# Reading an antibody interface on the ATP synthase epsilon chain

Target, the ATP synthase epsilon chain from Candidatus Pelagibacterales: MEDNFKLEIISPEKIIFSDDCTMVTLPSYEGDMSLLKHHISIITFLRPGIIKIQKNNGNFEEFLVQDGTVEYFNDSLVVLSSSVINIKNVLKEFLDNLNKDTQNRLMDKDISDHDRYTLNHKLEVIKEIRV

Starting antibody, heavy chain (HC) and light chain (LC) variable domains: VH: EVQLVQSGPELKKPGASVKVSCKASGYLFAFFPINWVRQAPGQGLEWMGWIRARYSELTYADDFKGRFVFSLDTSVSTAYLQISSLKAEDTAVYYCERFGPLGNWGQGTLVTVSS VL: DIQVTQSPSSLSASVGDRVTITCITSTDISISLNWYQQKPGKVPKLLISGASILQPGVPSRFSGSGSGTDFTLTISSLQPEDVATYYCLQIYNSTFTFGQGTKVEIK

Backbone model:
Amino acid sequence: MEDNFKLEIISPEKIIFSDDCTMVTLPSYEGDMSLLKHHISIITFLRPGIIKIQKNNGNFEEFLVQDGTVEYFNDSLVVLSSSVINIKNVLKEFLDNLNKDTQNRLMDKDISDHDRYTLNHKLEVIKEIRV
Amino acid sequence: EVQLVQSGPELKKPGASVKVSCKASGYLFAFFPINWVRQAPGQGLEWMGWIRARYSELTYADDFKGRFVFSLDTSVSTAYLQISSLKAEDTAVYYCERFGPLGNWGQGTLVTVSS
Amino acid sequence: DIQVTQSPSSLSASVGDRVTITCITSTDISISLNWYQQKPGKVPKLLISGASILQPGVPSRFSGSGSGTDFTLTISSLQPEDVATYYCLQIYNSTFTFGQGTKVEIK
């Protein structure tokens, strides 16, 4: 109980998620980052991947994100994202379009090593989602 | 579509006050911070601070603590910057910017302070 | 608070040249740095977030790298439409700091 903190995941259009959580794992650019209560204050960024949530009631939820700005202050975690969807609501058409777009970007010969790494990671995430 | 539309240019005398507005549309206004950014003529960008209604967030950069006041009216999705006791050095373009993915800037408001 | 030193303050290069712009922070800010482009007479535009994340619609000749205290914006092949002033912004905590800007011109 005393180890919970508030998580809100917000898109420009709507509140995607708002609940108390005991742990949240974020797809950070420095690797997956697990947050618990009393984590230090930070602003950072998400790579494409899955936010994994352990809710205060013991249930789990997962969200597919393409981007995000993460804010953790005063035991409140806020994720601002332009592309976020609950995994249970992901459609095959959405994944197929993501896969096609990602592979097209990998065809660009001017792409940096970092972008190539990120895009390859995105493909691995897409392959692991089954609808 | 996300839009930030700022109020028009202002011409003021030293000692007066001005209130710049930034009307937002196309997103959940209360949940995304608004940054205020100043650019004096021929100069670089200066971060002034930010404000967000959700979580009651308000931060001023050190150089902007005092005469600069941020406020919000969430009923009309509008952020405000008020500058009191205007000085010639306050002459600048003032931008609002929605913080978050994709970033969105207002068109800027020129405030001119001259005798 | 966190100081940001951006260099060079200006540069002039030919079309097709590789251009690099650097920002150095006074403390470790992880990847919490954005790059902005401001073309003459225009409002600033977010180019790169989180040190290296290219924004949608930004040409692939732009790239960002770095973490900790040293950050670089690279234009692999300068184009005429890239004439602008470029700014980094550190966003590590609740207070932000712009670099002083780098004016890029075509000679």

## The site

The epsilon chain belongs to the rotating stalk of ATP synthase. The antibody sits on a mostly hydrophobic face of it, edged with charge. The HC covers target residues Glu8 to Ile15 and reaches Leu80; the LC covers Tyr29, Glu30, Ile42 to Phe45, and His114. Two salt bridges, HC Arg52 to target Glu71 and HC Arg54 to target Glu8, flank the greasy middle.

Structures and binding outcomes here are all computed, and no experiment has tested them. Antibody residues are numbered straight along each chain. Each round is compared with the reference, the best design so far.

## CDR-H2 and the start of CDR-H1

Following HC Y55H, HC R98T and LC S49D, this binder is predicted to bind the target far less tightly, so the reference stays. HC Tyr55 hydrogen-bonds to target Glu8 and packs against Glu8 and Val78, LC Ser49 rests on Phe45, and HC Arg98 only grazes Pro12. The model can't place the variant reliably. One likely contributor is Asp49, which puts a negative charge against an aromatic ring.

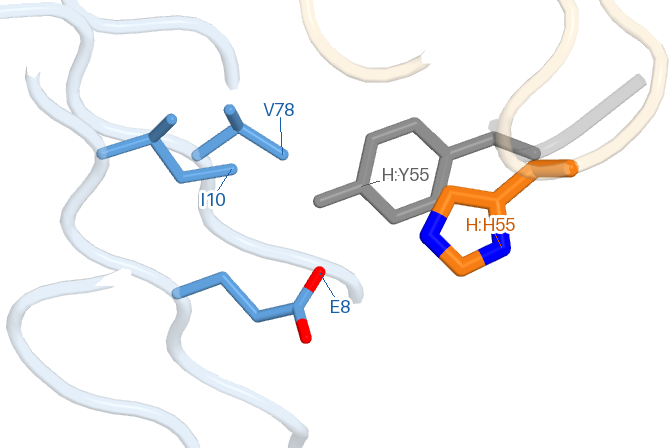
HC Y55H laid onto the earlier pose, with the old side chain gray, the new one orange, and target Glu8, Ile10 and Val78 blue. Dashes in these pictures mark polar contacts in a single prediction; only those that persist from model to model count as bonds in the text.

Modeling suggests that, upon HC L28V, LC Y92L and LC N93T, the binder gains affinity for the target, and it becomes the new reference. Val28 keeps the backbone hydrogen bond to target Pro12 and the packing on Glu13, but gives up Lys14, which HC Phe31 now covers. Leu92 keeps its packing on Ile42 and its backbone pairing with Ile43, and Thr93 touches as little as Asn93 did. These contacts don't clearly explain the gain, which belongs to the trio.

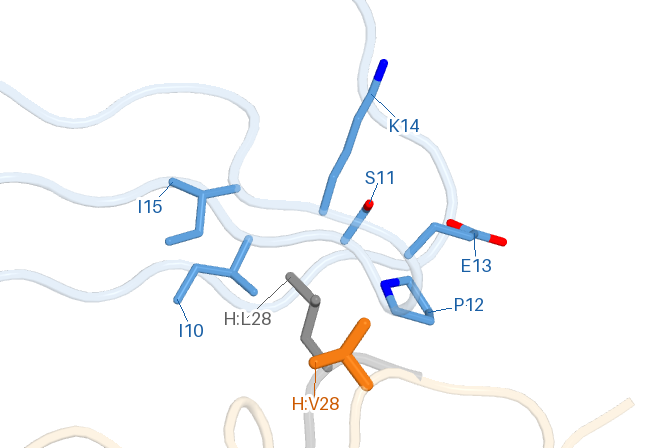
HC L28V beside target residues Ile10 to Ile15.

HC W50P, HC Y55N and LC I91M, compared with the reference, are predicted to reduce affinity for the target sharply. The reference is kept. Trp50 has only marginal contact with target Ile43 and Glu71, while LC Ile91 packs on Phe45. No reliable placement emerges for the variant. Asn55 is smaller than tyrosine and has no aromatic ring, which may cost packing near Glu8 and Val78.

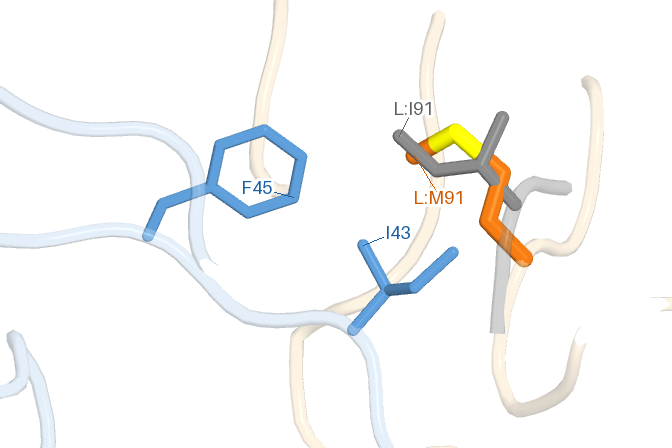
LC I91M beside target Ile43 and Phe45.

Following HC V28L, HC Y55F and LC I31V, this binder is expected to bind the target much less tightly, and the reference is unchanged. Here Val28 returns to the starting leucine, and LC Ile31, which packs on target Glu30, becomes slightly smaller. Again the modeled pose is unreliable. Phe55 keeps the ring but lacks the hydroxyl, so its side chain cannot hydrogen-bond to Glu8; that may be part of the loss.

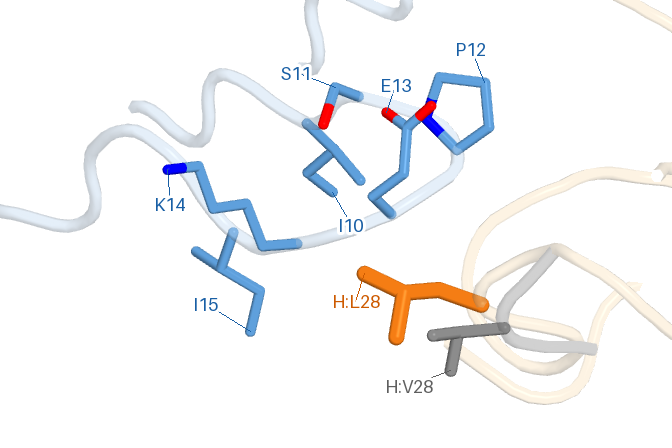
HC V28L beside target residues Ile10 to Ile15.

## The tip of CDR-H3

Modeling suggests that, upon HC P101L alone, the binder gains a large amount of affinity for the target; this is the new reference. Pro101 packs on target Asp67, Gly68, Leu80 and Ser81. Leu101 holds Leu80 and Ser81 and adds Pro12 and Ser82. Next to it, the HC Gly100 backbone now hydrogen-bonds to Thr69, though HC Phe99 leaves Thr69. Leucine's longer, more flexible side chain probably fits this hydrophobic patch better.

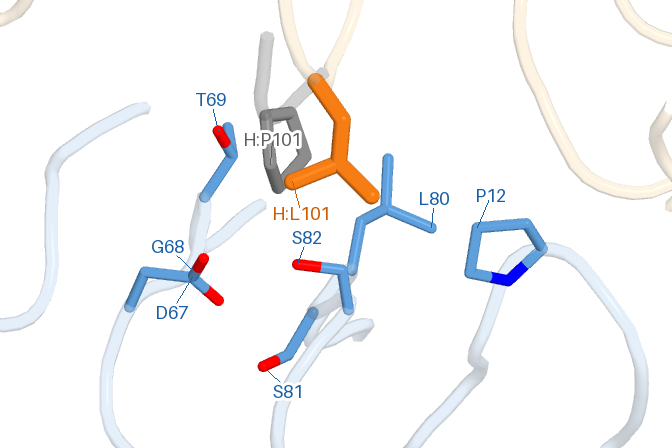
HC P101L beside target Pro12, Asp67 to Thr69, and Leu80 to Ser82.

HC G100S, LC L54A and LC T93I, compared with the reference, are predicted to reduce affinity for the target by a wide margin, so the reference holds. The Gly100 backbone bond to target Thr69 disappears, Ala54 loses a faint touch on Asp115, and Ile93 merely grazes Ser41, where Thr93 had packed. HC Leu101 gains Phe45 and Thr69 but leaves Pro12, as does HC Tyr27. The lost hydrogen bond is a plausible factor, though the three replacements can't be separated.

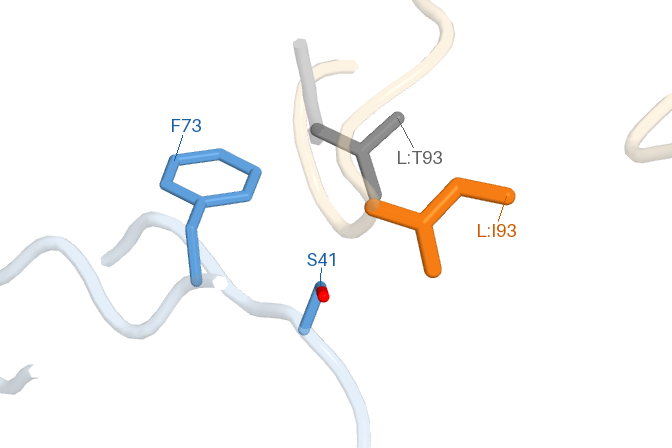
LC T93I beside target Ser41 and Phe73.

Following HC F32L, HC F99M and LC F96L, this binder is predicted to bind the target far less tightly, and the reference remains. Phe32 packs on target Ser11, Pro12 and Leu80, while HC Phe99 and LC Phe96 both press on Ile43. The variant has no dependable modeled pose. All three replacements remove an aromatic ring, which may leave the center of the interface poorly filled.

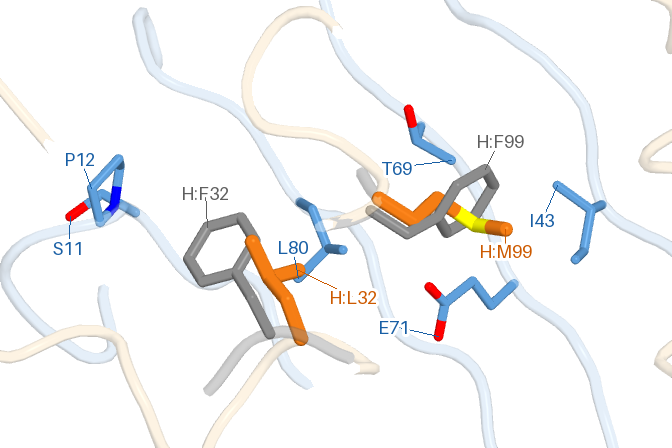
HC F32L and HC F99M laid onto the earlier pose, near target Ser11, Pro12, Ile43, Thr69, Glu71 and Leu80.

## The light-chain side

Modeling suggests that, upon HC P33K, LC I53Y and LC I91Y, the binder loses much of its affinity for the target. The reference doesn't change. Pro33 lies at the fringe of target Glu71 and Leu80; Ile53 packs on Tyr29 and Phe45, and Ile91 on Phe45. The model settles on no trustworthy pose. Tyrosine is bulkier than isoleucine, so crowding around Phe45 is one possible cause.

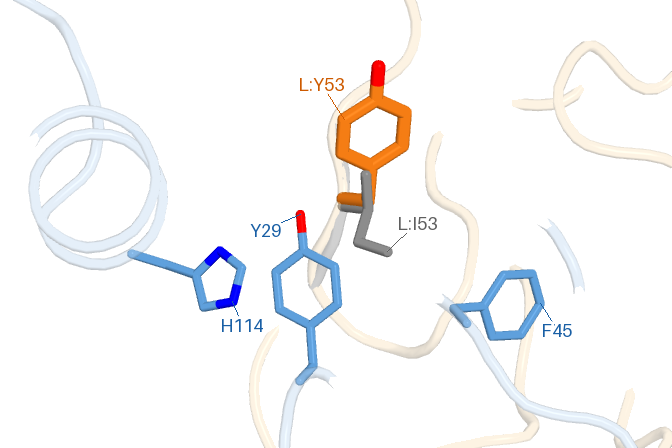
LC I53Y laid onto the earlier pose, near target Tyr29, Phe45 and His114.

LC S49Y, LC S52Y and LC I91L, compared with the reference, are predicted to enhance affinity for the target, and the trio is carried forward as the new reference. Tyr49 and Leu91 still pack on target Phe45, while Tyr52 keeps His114 and adds Tyr29. HC Phe99 also picks up Glu71 and Leu80, though the Gly100 bond to Thr69 is lost. The larger aromatic surface of the tyrosines may help, but no single replacement is isolated.

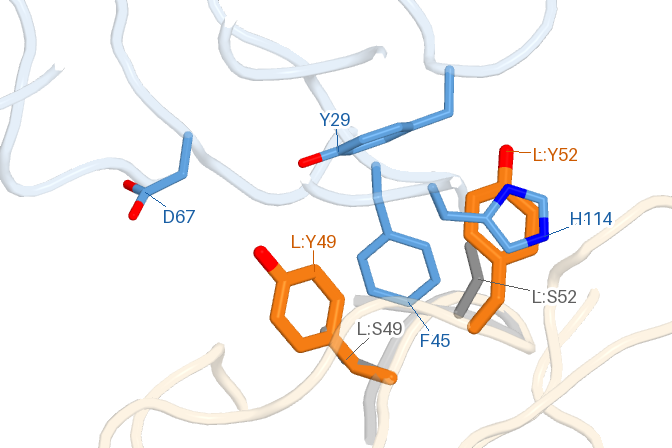
LC S52Y and LC S49Y beside target Tyr29, Phe45, Asp67 and His114.

## The phenylalanines of CDR-H1 and CDR-H3

Following HC F31L alone, this binder is predicted to bind the target about as tightly as the reference, which therefore stays. Leu31 keeps all three of phenylalanine's contacts, with target Ile10, Lys14 and Ile15. Around it, HC Phe99 loses Glu71 and Leu80, while the Gly100 bond to Thr69 returns. A hydrophobic side chain seems to be enough here, with or without a ring.

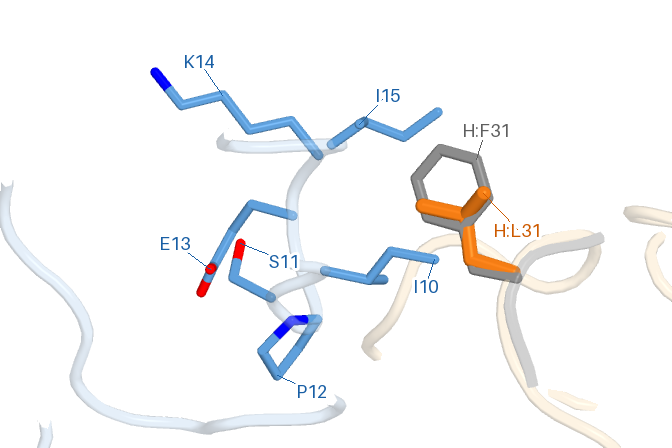
HC F31L beside target residues Ile10 to Ile15.

Modeling suggests that, upon HC F32L, HC F99D and LC F96S, the binder loses affinity for the target heavily, and the reference is retained. In that reference, Phe99 packs on target Ile43, Glu71 and Leu80. The variant can't be positioned with confidence. Asp99 would bring a negative charge toward Glu71, also negative, and repulsion there could contribute.

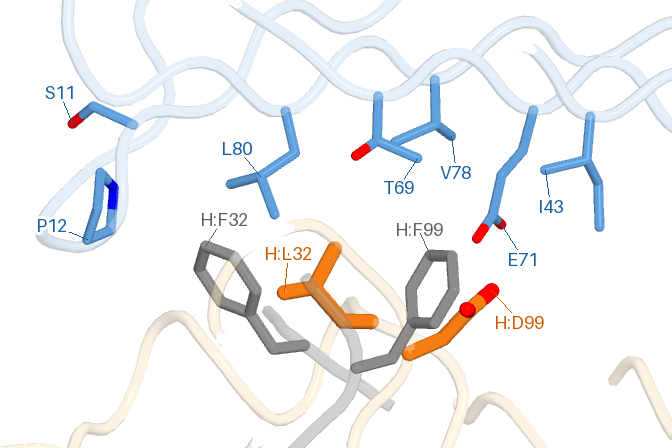
HC F32L and HC F99D beside target Ser11, Pro12, Ile43, Thr69, Glu71, Val78 and Leu80.

HC F31D, LC I31Y and LC L92I, compared with the reference, are predicted to reduce affinity for the target severely. The reference carries on. LC Ile31 packs on target Glu30, and Leu92 packs on Ile42 while pairing with the Ile43 backbone. The variant's pose is not reliable. Asp31 sets a charge beside Ile10 and Ile15, a poor match for a spot where leucine is tolerated.

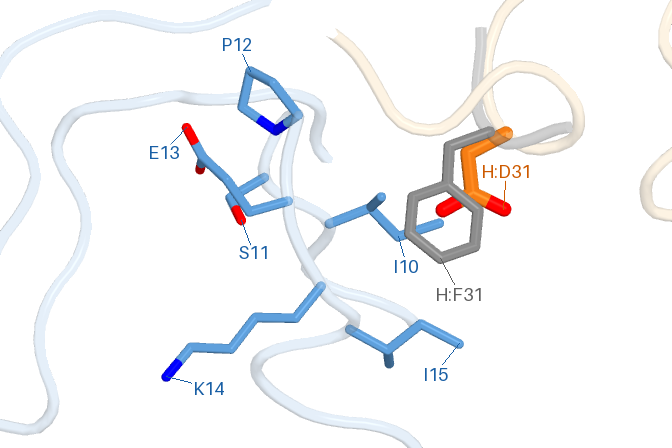
HC F31D laid onto the earlier pose, near target residues Ile10 to Ile15.

Following LC S32D, LC Y52I and LC F96W, this binder is predicted to bind the target far less tightly, leaving the reference in place. The Ser32 side chain hydrogen-bonds to the backbone of target Ile43; Asp32 only skims Ile43, Thr44 and Phe45. Ile52 keeps His114 but drops Tyr29, and Trp96 still packs on Ile43. HC Phe99 loses all its packing. The missing Ser32 bond may matter, but the trio shares the result.

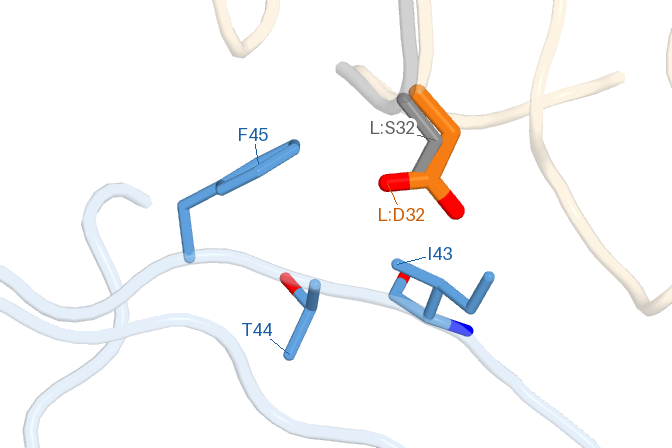
LC S32D beside target Ile43, Thr44 and Phe45.

Modeling suggests that, upon HC F99N alone, the binder loses affinity for the target, a plain drop rather than a drastic one; the reference stands. Asn99 makes no lasting contact, so the packing on target Ile43, Glu71 and Leu80 goes. HC Leu101 shifts from Phe45, Asp67 and Thr69 toward Leu80, Ser81 and Ser82. Asparagine is smaller and more polar, so it probably can't replace phenylalanine's hydrophobic contact.

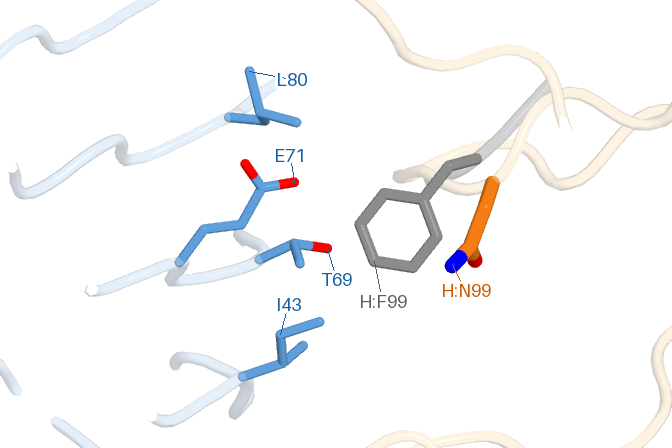
HC F99N beside target Ile43, Thr69, Glu71 and Leu80.

## The best design

The overall best is the reference that gained LC S49Y, S52Y and I91L, on top of HC L28V and P101L and LC Y92L and N93T. It is predicted to bind far more tightly than the starting antibody.

Best antibody: VH: EVQLVQSGPELKKPGASVKVSCKASGYVFAFFPINWVRQAPGQGLEWMGWIRARYSELTYADDFKGRFVFSLDTSVSTAYLQISSLKAEDTAVYYCERFGLLGNWGQGTLVTVSS VL: DIQVTQSPSSLSASVGDRVTITCITSTDISISLNWYQQKPGKVPKLLIYGAYILQPGVPSRFSGSGSGTDFTLTISSLQPEDVATYYCLQLLTSTFTFGQGTKVEIK

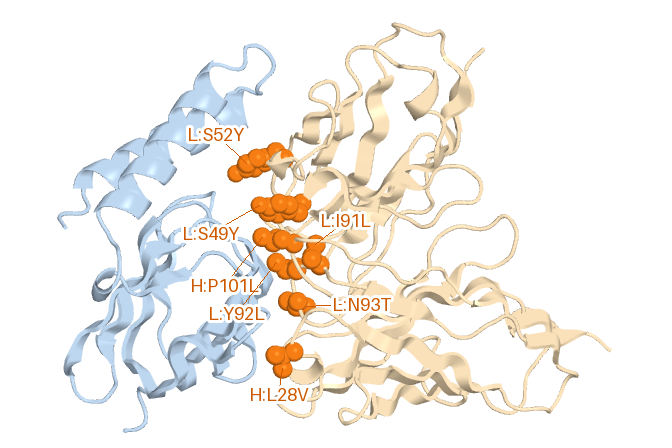
The whole complex, with the target pale blue, the binder pale orange, and the side chains that differ from the start as orange spheres.

## What this target wants from a binder

The clearest lessons come from single replacements. The predictions favor leucine over proline at HC 101, and phenylalanine over asparagine at HC 99, against target Ile43, Glu71 and Leu80. At HC 31, phenylalanine and leucine do equally well beside Ile10 and Ile15; aspartate appears only in a losing group.

Other lessons are shared. Keep HC Tyr55, which both packs and hydrogen-bonds at Glu8: histidine, asparagine and phenylalanine all sit in losing groups. The same caution covers HC Phe32 and LC Phe96, and LC Ser32 with its bond to the Ile43 backbone. Near Phe45, leucine at LC 91 and tyrosine at LC 49 belong to a winning group, as does tyrosine at LC 52, near Tyr29 and His114.

The arginines facing Glu8 and Glu71 look worth keeping on charge grounds, though neither was varied. Avoid adding negative charge near Glu71 or in the hydrophobic middle, and avoid trimming the central aromatics.